The surface this nanobody covers on its target, a response regulatory domain-containing protein, combines a helix bearing hydrophobic side chains, a neighbouring strand with backbone available for hydrogen bonding, and a rim rich in lysine and arginine.

Target sequence: MKKILFIEDEAAIHKTLSDALEKEEYEIISALDGEIGLRLAKEKAPDLILLDLVLPKIDGFEVLKSLKANTETERIPVIVLTNLEQMEDIQKAIDLGARTYLVKSNYDLKEVVDKIKKATEEV

Starting nanobody: QLQLVESGGGLVQAGGSMRLSCAASGSVRTSFMGWHRQAPGKQRELVAAILGEQYLYDDSVKGRFTISRDNTKNTVYLQMNSLKVEDTAVYYCARGDPEYGGVRYWGQGTQVTVSS

Folding the sequences together gives this model.
Amino acid sequence: MKKILFIEDEAAIHKTLSDALEKEEYEIISALDGEIGLRLAKEKAPDLILLDLVLPKIDGFEVLKSLKANTETERIPVIVLTNLEQMEDIQKAIDLGARTYLVKSNYDLKEVVDKIKKATEEV
Amino acid sequence: QLQLVESGGGLVQAGGSMRLSCAASGSVRTSFMGWHRQAPGKQRELVAAILGEQYLYDDSVKGRFTISRDNTKNTVYLQMNSLKVEDTAVYYCARGDPEYGGVRYWGQGTQVTVSS
């Protein structure tokens, strides 16, 4: 069973996507802020990280930078899943090491789940 | 080392069309291929990208520019239609690192000049 660390502060979005992924037999490790996300990335060694860039405390760009600067977590693929849709934000996330970038408003729930499944199968 | 060489730039009248090519010395089947531009006195900006299966465009070029790739020729294209004077810039092709992320490879750029 593949482990996904989902770093997302909005509880309704977190629950909706986590429930859908658990039906696809993923283990979901939940983090509601970036500080918890960084700790759990090291402690749980997930197979994939889903990262929202808009987070309380430490913003998601800093989380991404920290994940890719730490030898324990740098090889874990990070998929950004966020409502930020400006090309400057997308370019910044890719430059910091995101594997790919999904703008939430461009996809329905089924489409997001399918992209995540494809990404974990390639790992 | 992967090399990217842009071509197809030049002078065009406003309202015209132009296609840029980016020839790569290796595969363009990566998670990121992009076209950036830099106008005089401005910062380099990403205007079009292929990101996984997604095609992304800056609002200033949506509906006018189309990015595409031909994996058999290791080439990425930017089709630019309905060109405006403000599209005048040096256009750069960029490729991401598939393992580590980030933009890793840049071309030398090709000048596009749109005259009124």
């Amino acid at each position: 069973m593949k482990k996904i660390l989902f770093i997302e502060d909005e509880a309704a979005i977190h629950k909706t996507l986590s429930d859908a992924l658990e039906k696809e037999e993923y283990e979901i490790i939940s983090a509601l802020d970036g500080e918890i996300g960084l700790r759990l990335a090291k402690e749980k060694a997930p197979d994939l990280i889903l990262l929202d860039l808009v987070l309380p405390k430490i913003d998601g760009f800093e989380v991404l930078k920290s994940l890719k600067a730490n030898t324990e977590t740098e090889r874990i693929p990070v998929i950004v899943l966020t409502n930020l849709e400006q090309m400057e934000d997308i370019q910044k996330a890719i430059d910091l090491g995101a594997r790919t970038y999904l703008v939430k408003s461009n996809y329905d729930l089924k489409e997001v789940v399918d992209k995540i499944k494809k990404a974990t199968e390639e790992v | 080392q992967l090399q990217l060489v842009e071509s197809g730039g030049g002078l065009v009248q406003a309202g015209g069309s132009m296609r840029l090519s980016c020839a790569a010395s290796g595969s363009v089947r990566t998670s990121f291929m992009g076209w950036h531009r830099q106008a005089p006195g401005k910062q380099r900006e990403l205007v079009a990208a292929i990101l996984g299966e997604q095609y992304l465009y800056d609002d200033s070029v949506k509906g006018r520019f189309t990015i595409s790739r031909d994996n058999t020729k290791n080439t990425v294209y930017l089709q630019m239609n309905s060109l405006k004077v403000e599209d005048t810039a040096v256009y750069y092709c960029a490729r991401g690192d598939p393992e580590y992320g980030g933009v890793r490879y840049w071309g030398q750029g090709t000048q596009v000049t749109v005259s009124s």

Numbering is sequential along each chain and follows no antibody scheme. At the start, binder F32, L46, L51 and L56 cover a patch formed by target M87, I90, Q91, I94 and Y101, while binder Q54 hydrogen-bonds to the strand. All structures and effects on binding here are computed, so treat them as plausible guesses rather than measurements.

Each mutant is made from the best design so far, and only advantageous mutants are carried forward. Mutations are always in the binder.

## Mutant 1

F32I, L51T, D58T and Y100Q together are predicted to be damaging. Originally, binder F32 and L51 rest against target I94, D58 grazes target M87, and Y100 hydrogen-bonds to target R75. The mutant cannot be placed reliably, so its contacts are unknown. Reduced hydrophobic cover is one possible cause.

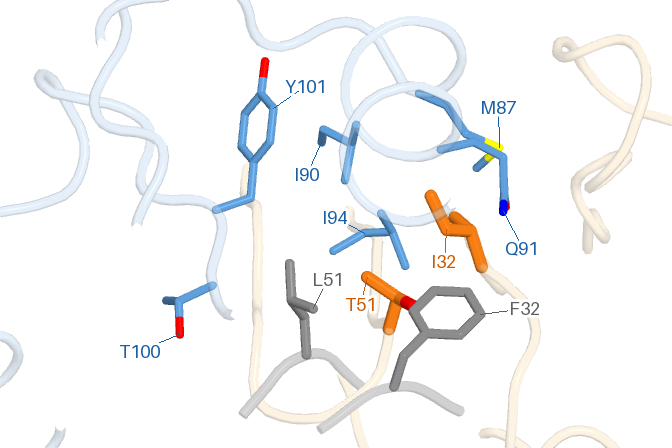
L51T and F32I, with old side chains gray, new ones orange, and target residues including I90, I94 and Y101 blue. Dashes in these pictures mark polar contacts in a single prediction; a bond that most other predictions lack is treated as absent in the text.

## Mutant 2

Pairing E53L with G102L is predicted to be damaging, and leaves the binding mode uncertain. Leucine cannot reproduce the salt bridges from binder E53 to target K115 and K118. It may also crowd the spot where binder G102 bonds backbone to backbone with target I94.

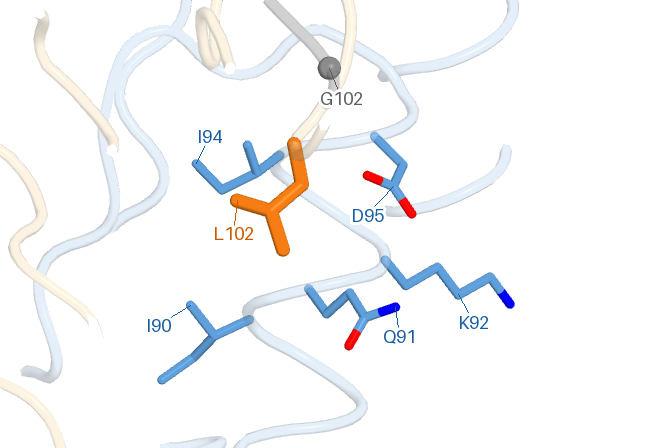
G102L laid onto the earlier design's pose, near target Q91, I94 and D95.

## Mutant 3

L51S with V103F is predicted to be damaging. No dependable complex emerges. Serine may offer too little surface to replace binder L51 against target I94 and Y101, while phenylalanine adds considerable bulk where valine only brushes target I94 and D95.

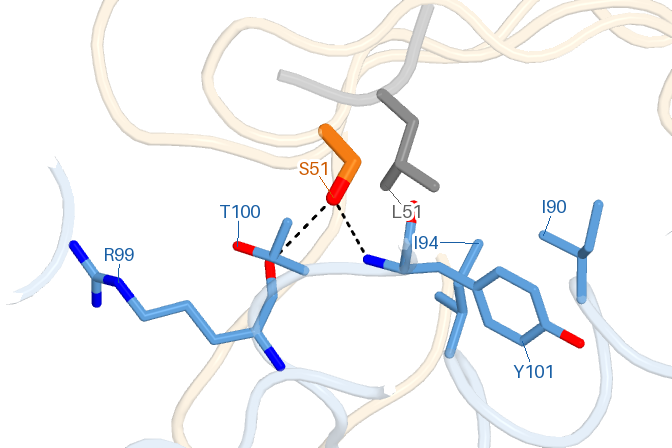
L51S near target I90, I94 and Y101.

## Mutant 4

The combination L56W, Y100W, G102L and V103K is predicted to be damaging. In the starting design, binder L56 lies against target M87 and I90, Y100 reaches target R75, and G102 and V103 adjoin target I94. Every replacement is larger, suggesting crowding, but there is no trustworthy pose to check.

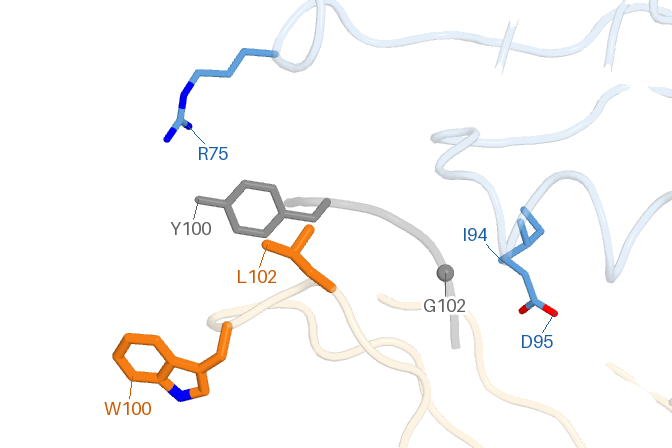
G102L and Y100W laid onto the earlier design's pose, with target R75, I94 and D95.

## Mutant 5

Introducing S31Y and Q54M is predicted to be damaging, with the nanobody's placement unresolved. Binder S31 only skims target R99, whereas Q54 hydrogen-bonds to target Y107 and the backbone of target Y101. Methionine lacks glutamine's amide, making that loss the likelier explanation.

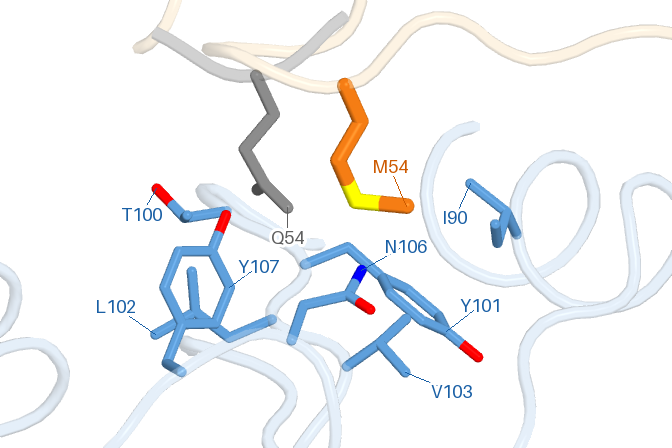
Q54M near target Y101, V103 and Y107.

## Mutant 6

On its own, P98R is predicted to be damaging. The proline hardly meets target R99 and the mutant has no reliable pose, so contacts do not explain this result.

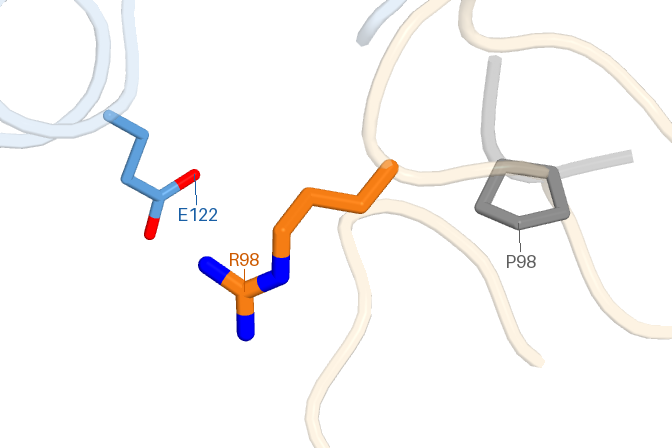
P98R with target E122.

## Mutant 7

L56F with V103I is predicted to be advantageous, and becomes the best design so far. Binder F56 retains contact with target M87 and I90 and also reaches target V103. Binder I103 settles against target I94, which valine only brushed, although binder L51 loses target Y101. Modest hydrophobic growth seems to fill this patch better, but neither mutation can be credited alone.

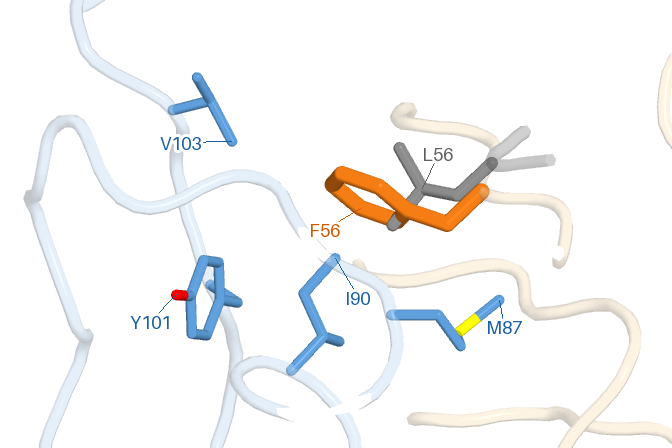
L56F among target M87, I90, Y101 and V103.

## Mutant 8

Together, T30W, Q54I, D58M and I103N are predicted to be severely damaging. No convincing arrangement is found. Binder T30 and D58 have little contact to lose. However, isoleucine cannot replace Q54's hydrogen bonds to the backbone of target Y101 and V103, and asparagine puts a polar group where I103 meets target I94.

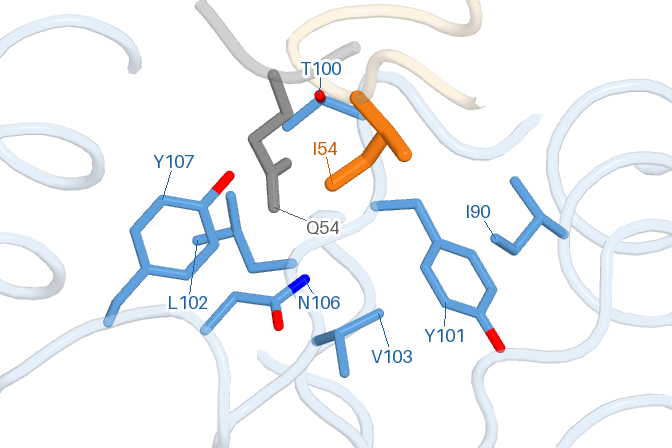
Q54I near target Y101, L102, V103 and Y107.

## Mutant 9

The set F32Q, F56Y, G101I and G102M is predicted to be highly damaging, and its pose is uncertain. Binder F32 and F56, which cover the target's hydrophobic patch, both become more polar. The glycines, lying close to target G97 and A98, gain side chains that may not fit.

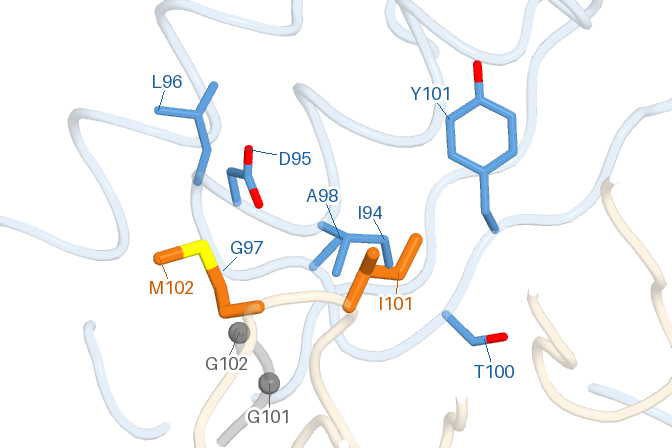
G101I and G102M laid onto the earlier design's pose, near target I94, G97 and A98.

## Mutant 10

The single mutation P98K is predicted to be advantageous and is kept. Like proline, the lysine only grazes target R99, while elsewhere binder R44 gains a backbone hydrogen bond to target Q91. Local contacts explain neither the gain nor why arginine fared differently in the starting design.

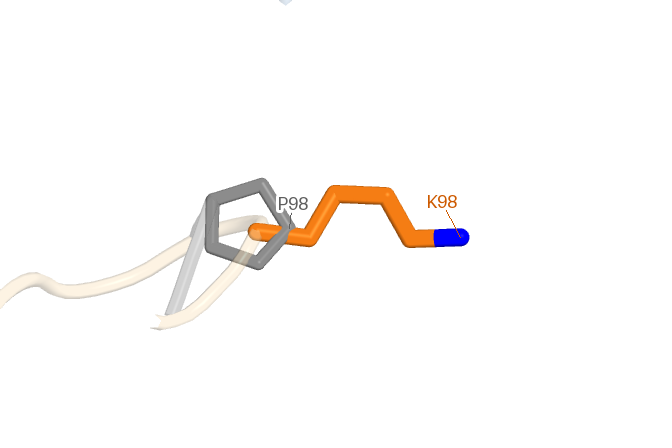
P98K, with no target residue close enough to be drawn.

## Mutant 11

Combining A49R and G52D is predicted to be severely damaging. Beforehand, binder A49 has no steady target contact and G52 just touches target T100; afterwards, the complex cannot be modelled with confidence. A long, charged arginine may not fit in alanine's space, though this pair does not separate the causes.

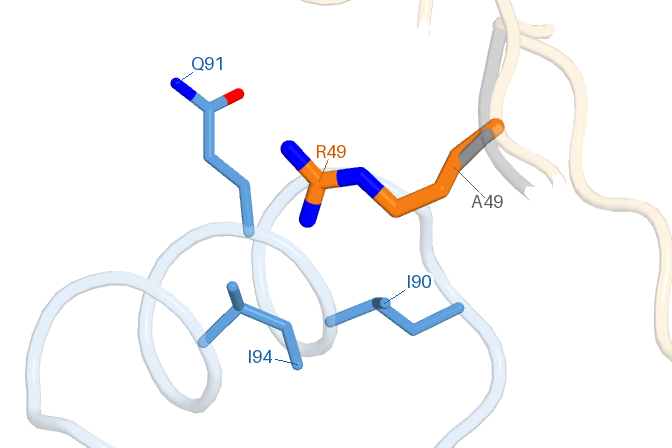
A49R near target I90, Q91 and I94.

## Mutant 12

Combining L51I and G52D is predicted to be advantageous, and both are carried forward. Binder residue 51 shifts its packing from target I94 to target T100 and Y101. Binder D52 rests against and hydrogen-bonds to target T100, and makes a backbone hydrogen bond to target K115. Aspartate plausibly suits this polar, positively charged neighbourhood, which points to A49R as the previous mutant's problem.

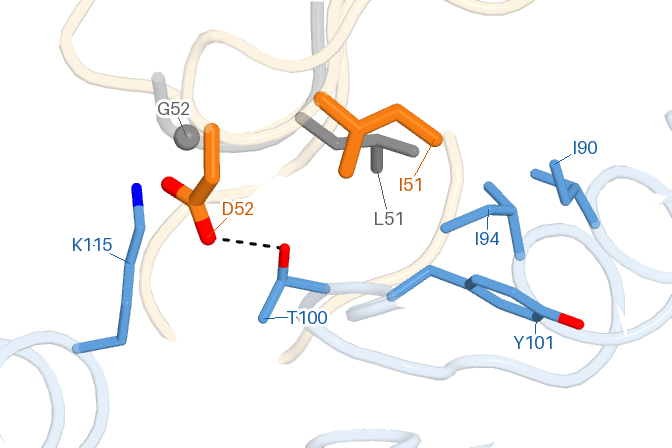
L51I and G52D with target I94, T100, Y101 and K115.

## Mutant 13

As a group, R29D, T30D, K98R and E99Y are predicted to be advantageous, giving a new best design so far. Binder D30 forms a salt bridge with target K118, where threonine had no steady partner. Binder R98 keeps lysine's backbone hydrogen bond to target R99 and adds a salt bridge to target E122. Binder Y99 turns a glancing contact with target V123 into packing, while D29 stays unengaged.

Elsewhere, binder Q54 gains contact with target N106, D52 loses its backbone bond to target K115, and D58 leaves target M87. Charge pairing probably helps, though no mutation is isolated. Arginine at 98 was predicted to be damaging in mutant 6, so its value may depend on the surrounding sequence.

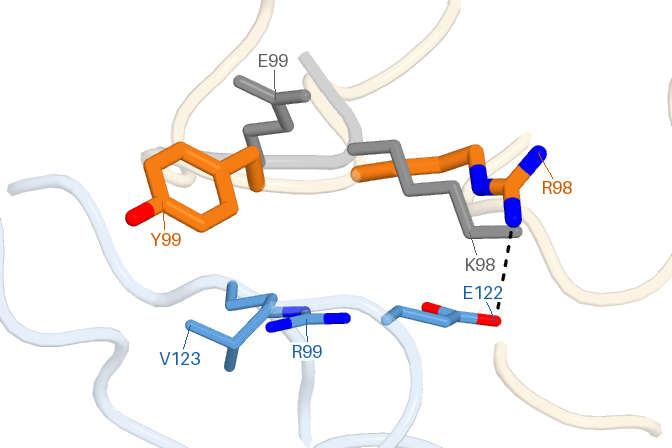
E99Y and K98R with target R99, E122 and V123.

## Mutant 14

D30I plus Y100R is predicted to be damaging. Isoleucine gives up the salt bridge to target K118. Binder Y100 had leaned on and hydrogen-bonded to target R75, with a backbone bond to target K68. Arginine merely skims target K68 and G97, perhaps repelled by the positive charges nearby.

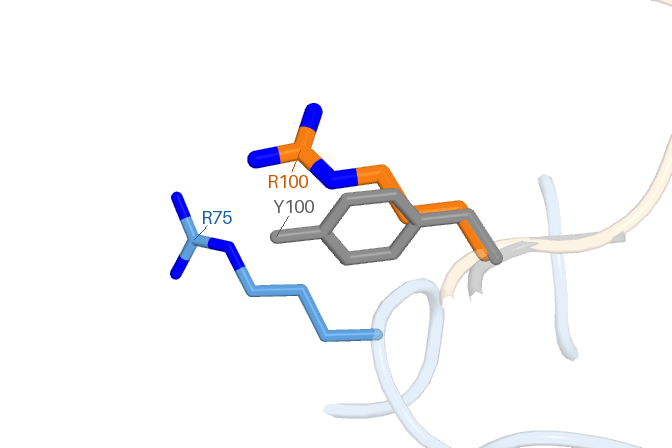
Y100R with target R75.

## Mutant 15

The pair D30Q and G101W is predicted to be strongly damaging. Neutral glutamine loses the salt bridge to target K118. Tryptophan spreads across target K68, P77, G97 and R99, far beyond glycine's reach, yet binder Y100 loses its hydrogen bonds to target K68 and R75. New contact can apparently come at a neighbour's expense.

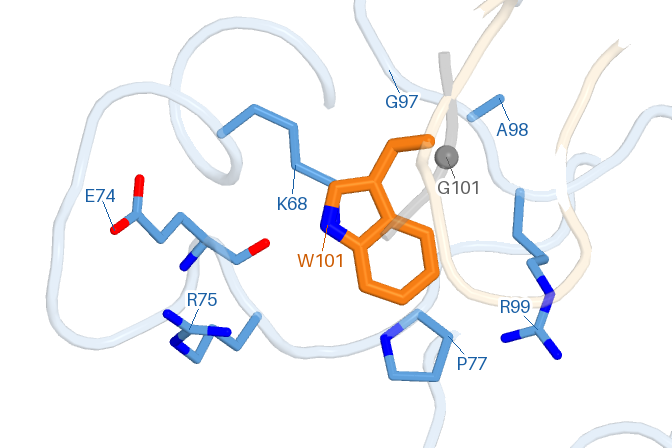
G101W among target K68, R75, P77, G97 and R99.

## Mutant 16

Making D52W and Q54I is predicted to be severely damaging, and yields no credible pose. Binder D52 had hydrogen-bonded to target T100, and Q54 to the strand backbone and target N106 and Y107. Hydrophobic replacements probably dismantle this polar network.

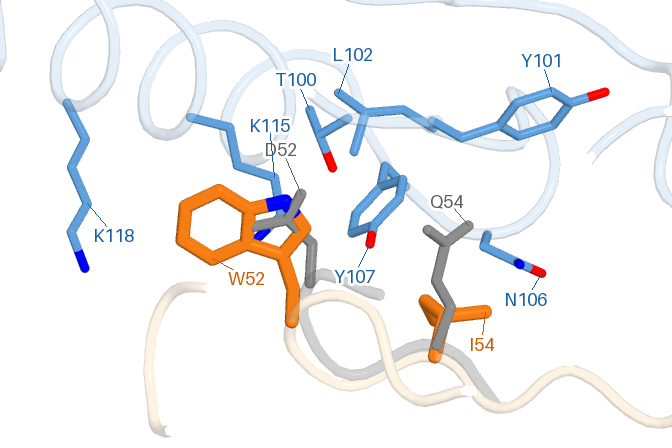
Q54I and D52W laid onto the earlier design's pose, near target T100, Y101, N106 and Y107.

## Mutant 17

Y99K together with G101L is predicted to be highly damaging. Lysine loses tyrosine's contact with target V123 and only brushes target R99. Leucine presses against target I94 and R99 where glycine made little contact, but binder Y100 loses its hold on target K68 and R75. Again, a side chain at binder position 101 may displace the loop.

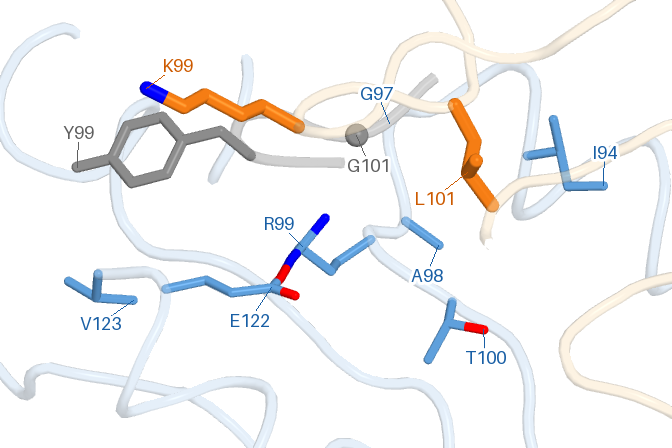
G101L and Y99K with target I94, R99 and V123.

## The resulting design

Mutant 13 is the best overall, with a confidently modelled interface and a large predicted advantage over the start. It carries R29D, T30D, L51I, G52D, L56F, P98R, E99Y and V103I.

Final sequence: QLQLVESGGGLVQAGGSMRLSCAASGSVDDSFMGWHRQAPGKQRELVAAIIDEQYFYDDSVKGRFTISRDNTKNTVYLQMNSLKVEDTAVYYCARGDRYYGGIRYWGQGTQVTVSS

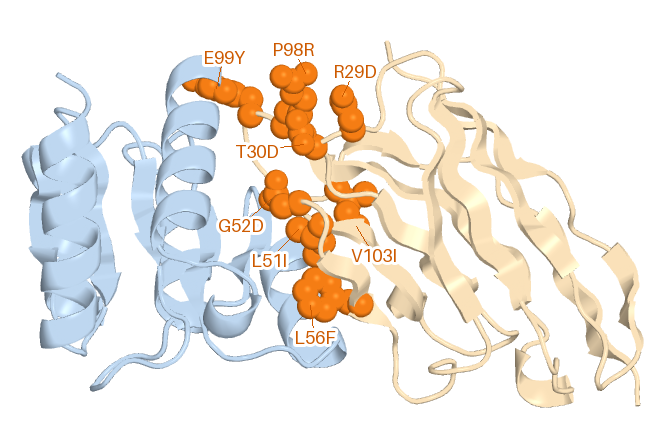
The whole final complex, with the target pale blue, the binder pale orange, and side chains that differ from the start as orange spheres.

The predictions favor hydrophobic cover for the target helix carrying M87, I90 and I94, supplied by binder F32, L46, F56 and I103, with I51 against target Y101. Along the target strand, they favor hydrogen-bonding side chains: aspartate at binder position 52 and glutamine at 54. At the rim, they favor complementary charges, binder D30 for target K118 and binder R98 for target E122, along with tyrosines at binder positions 99 and 100 for target V123 and R75.

Most mutations were tested in groups, so the cautions are inferences. The predictions argue against hydrophobic replacements for binder Q54, polar residues over the hydrophobic patch, arginine at binder position 49 or 100, losing the charge of D30, and bulky side chains in place of binder G101 and G102.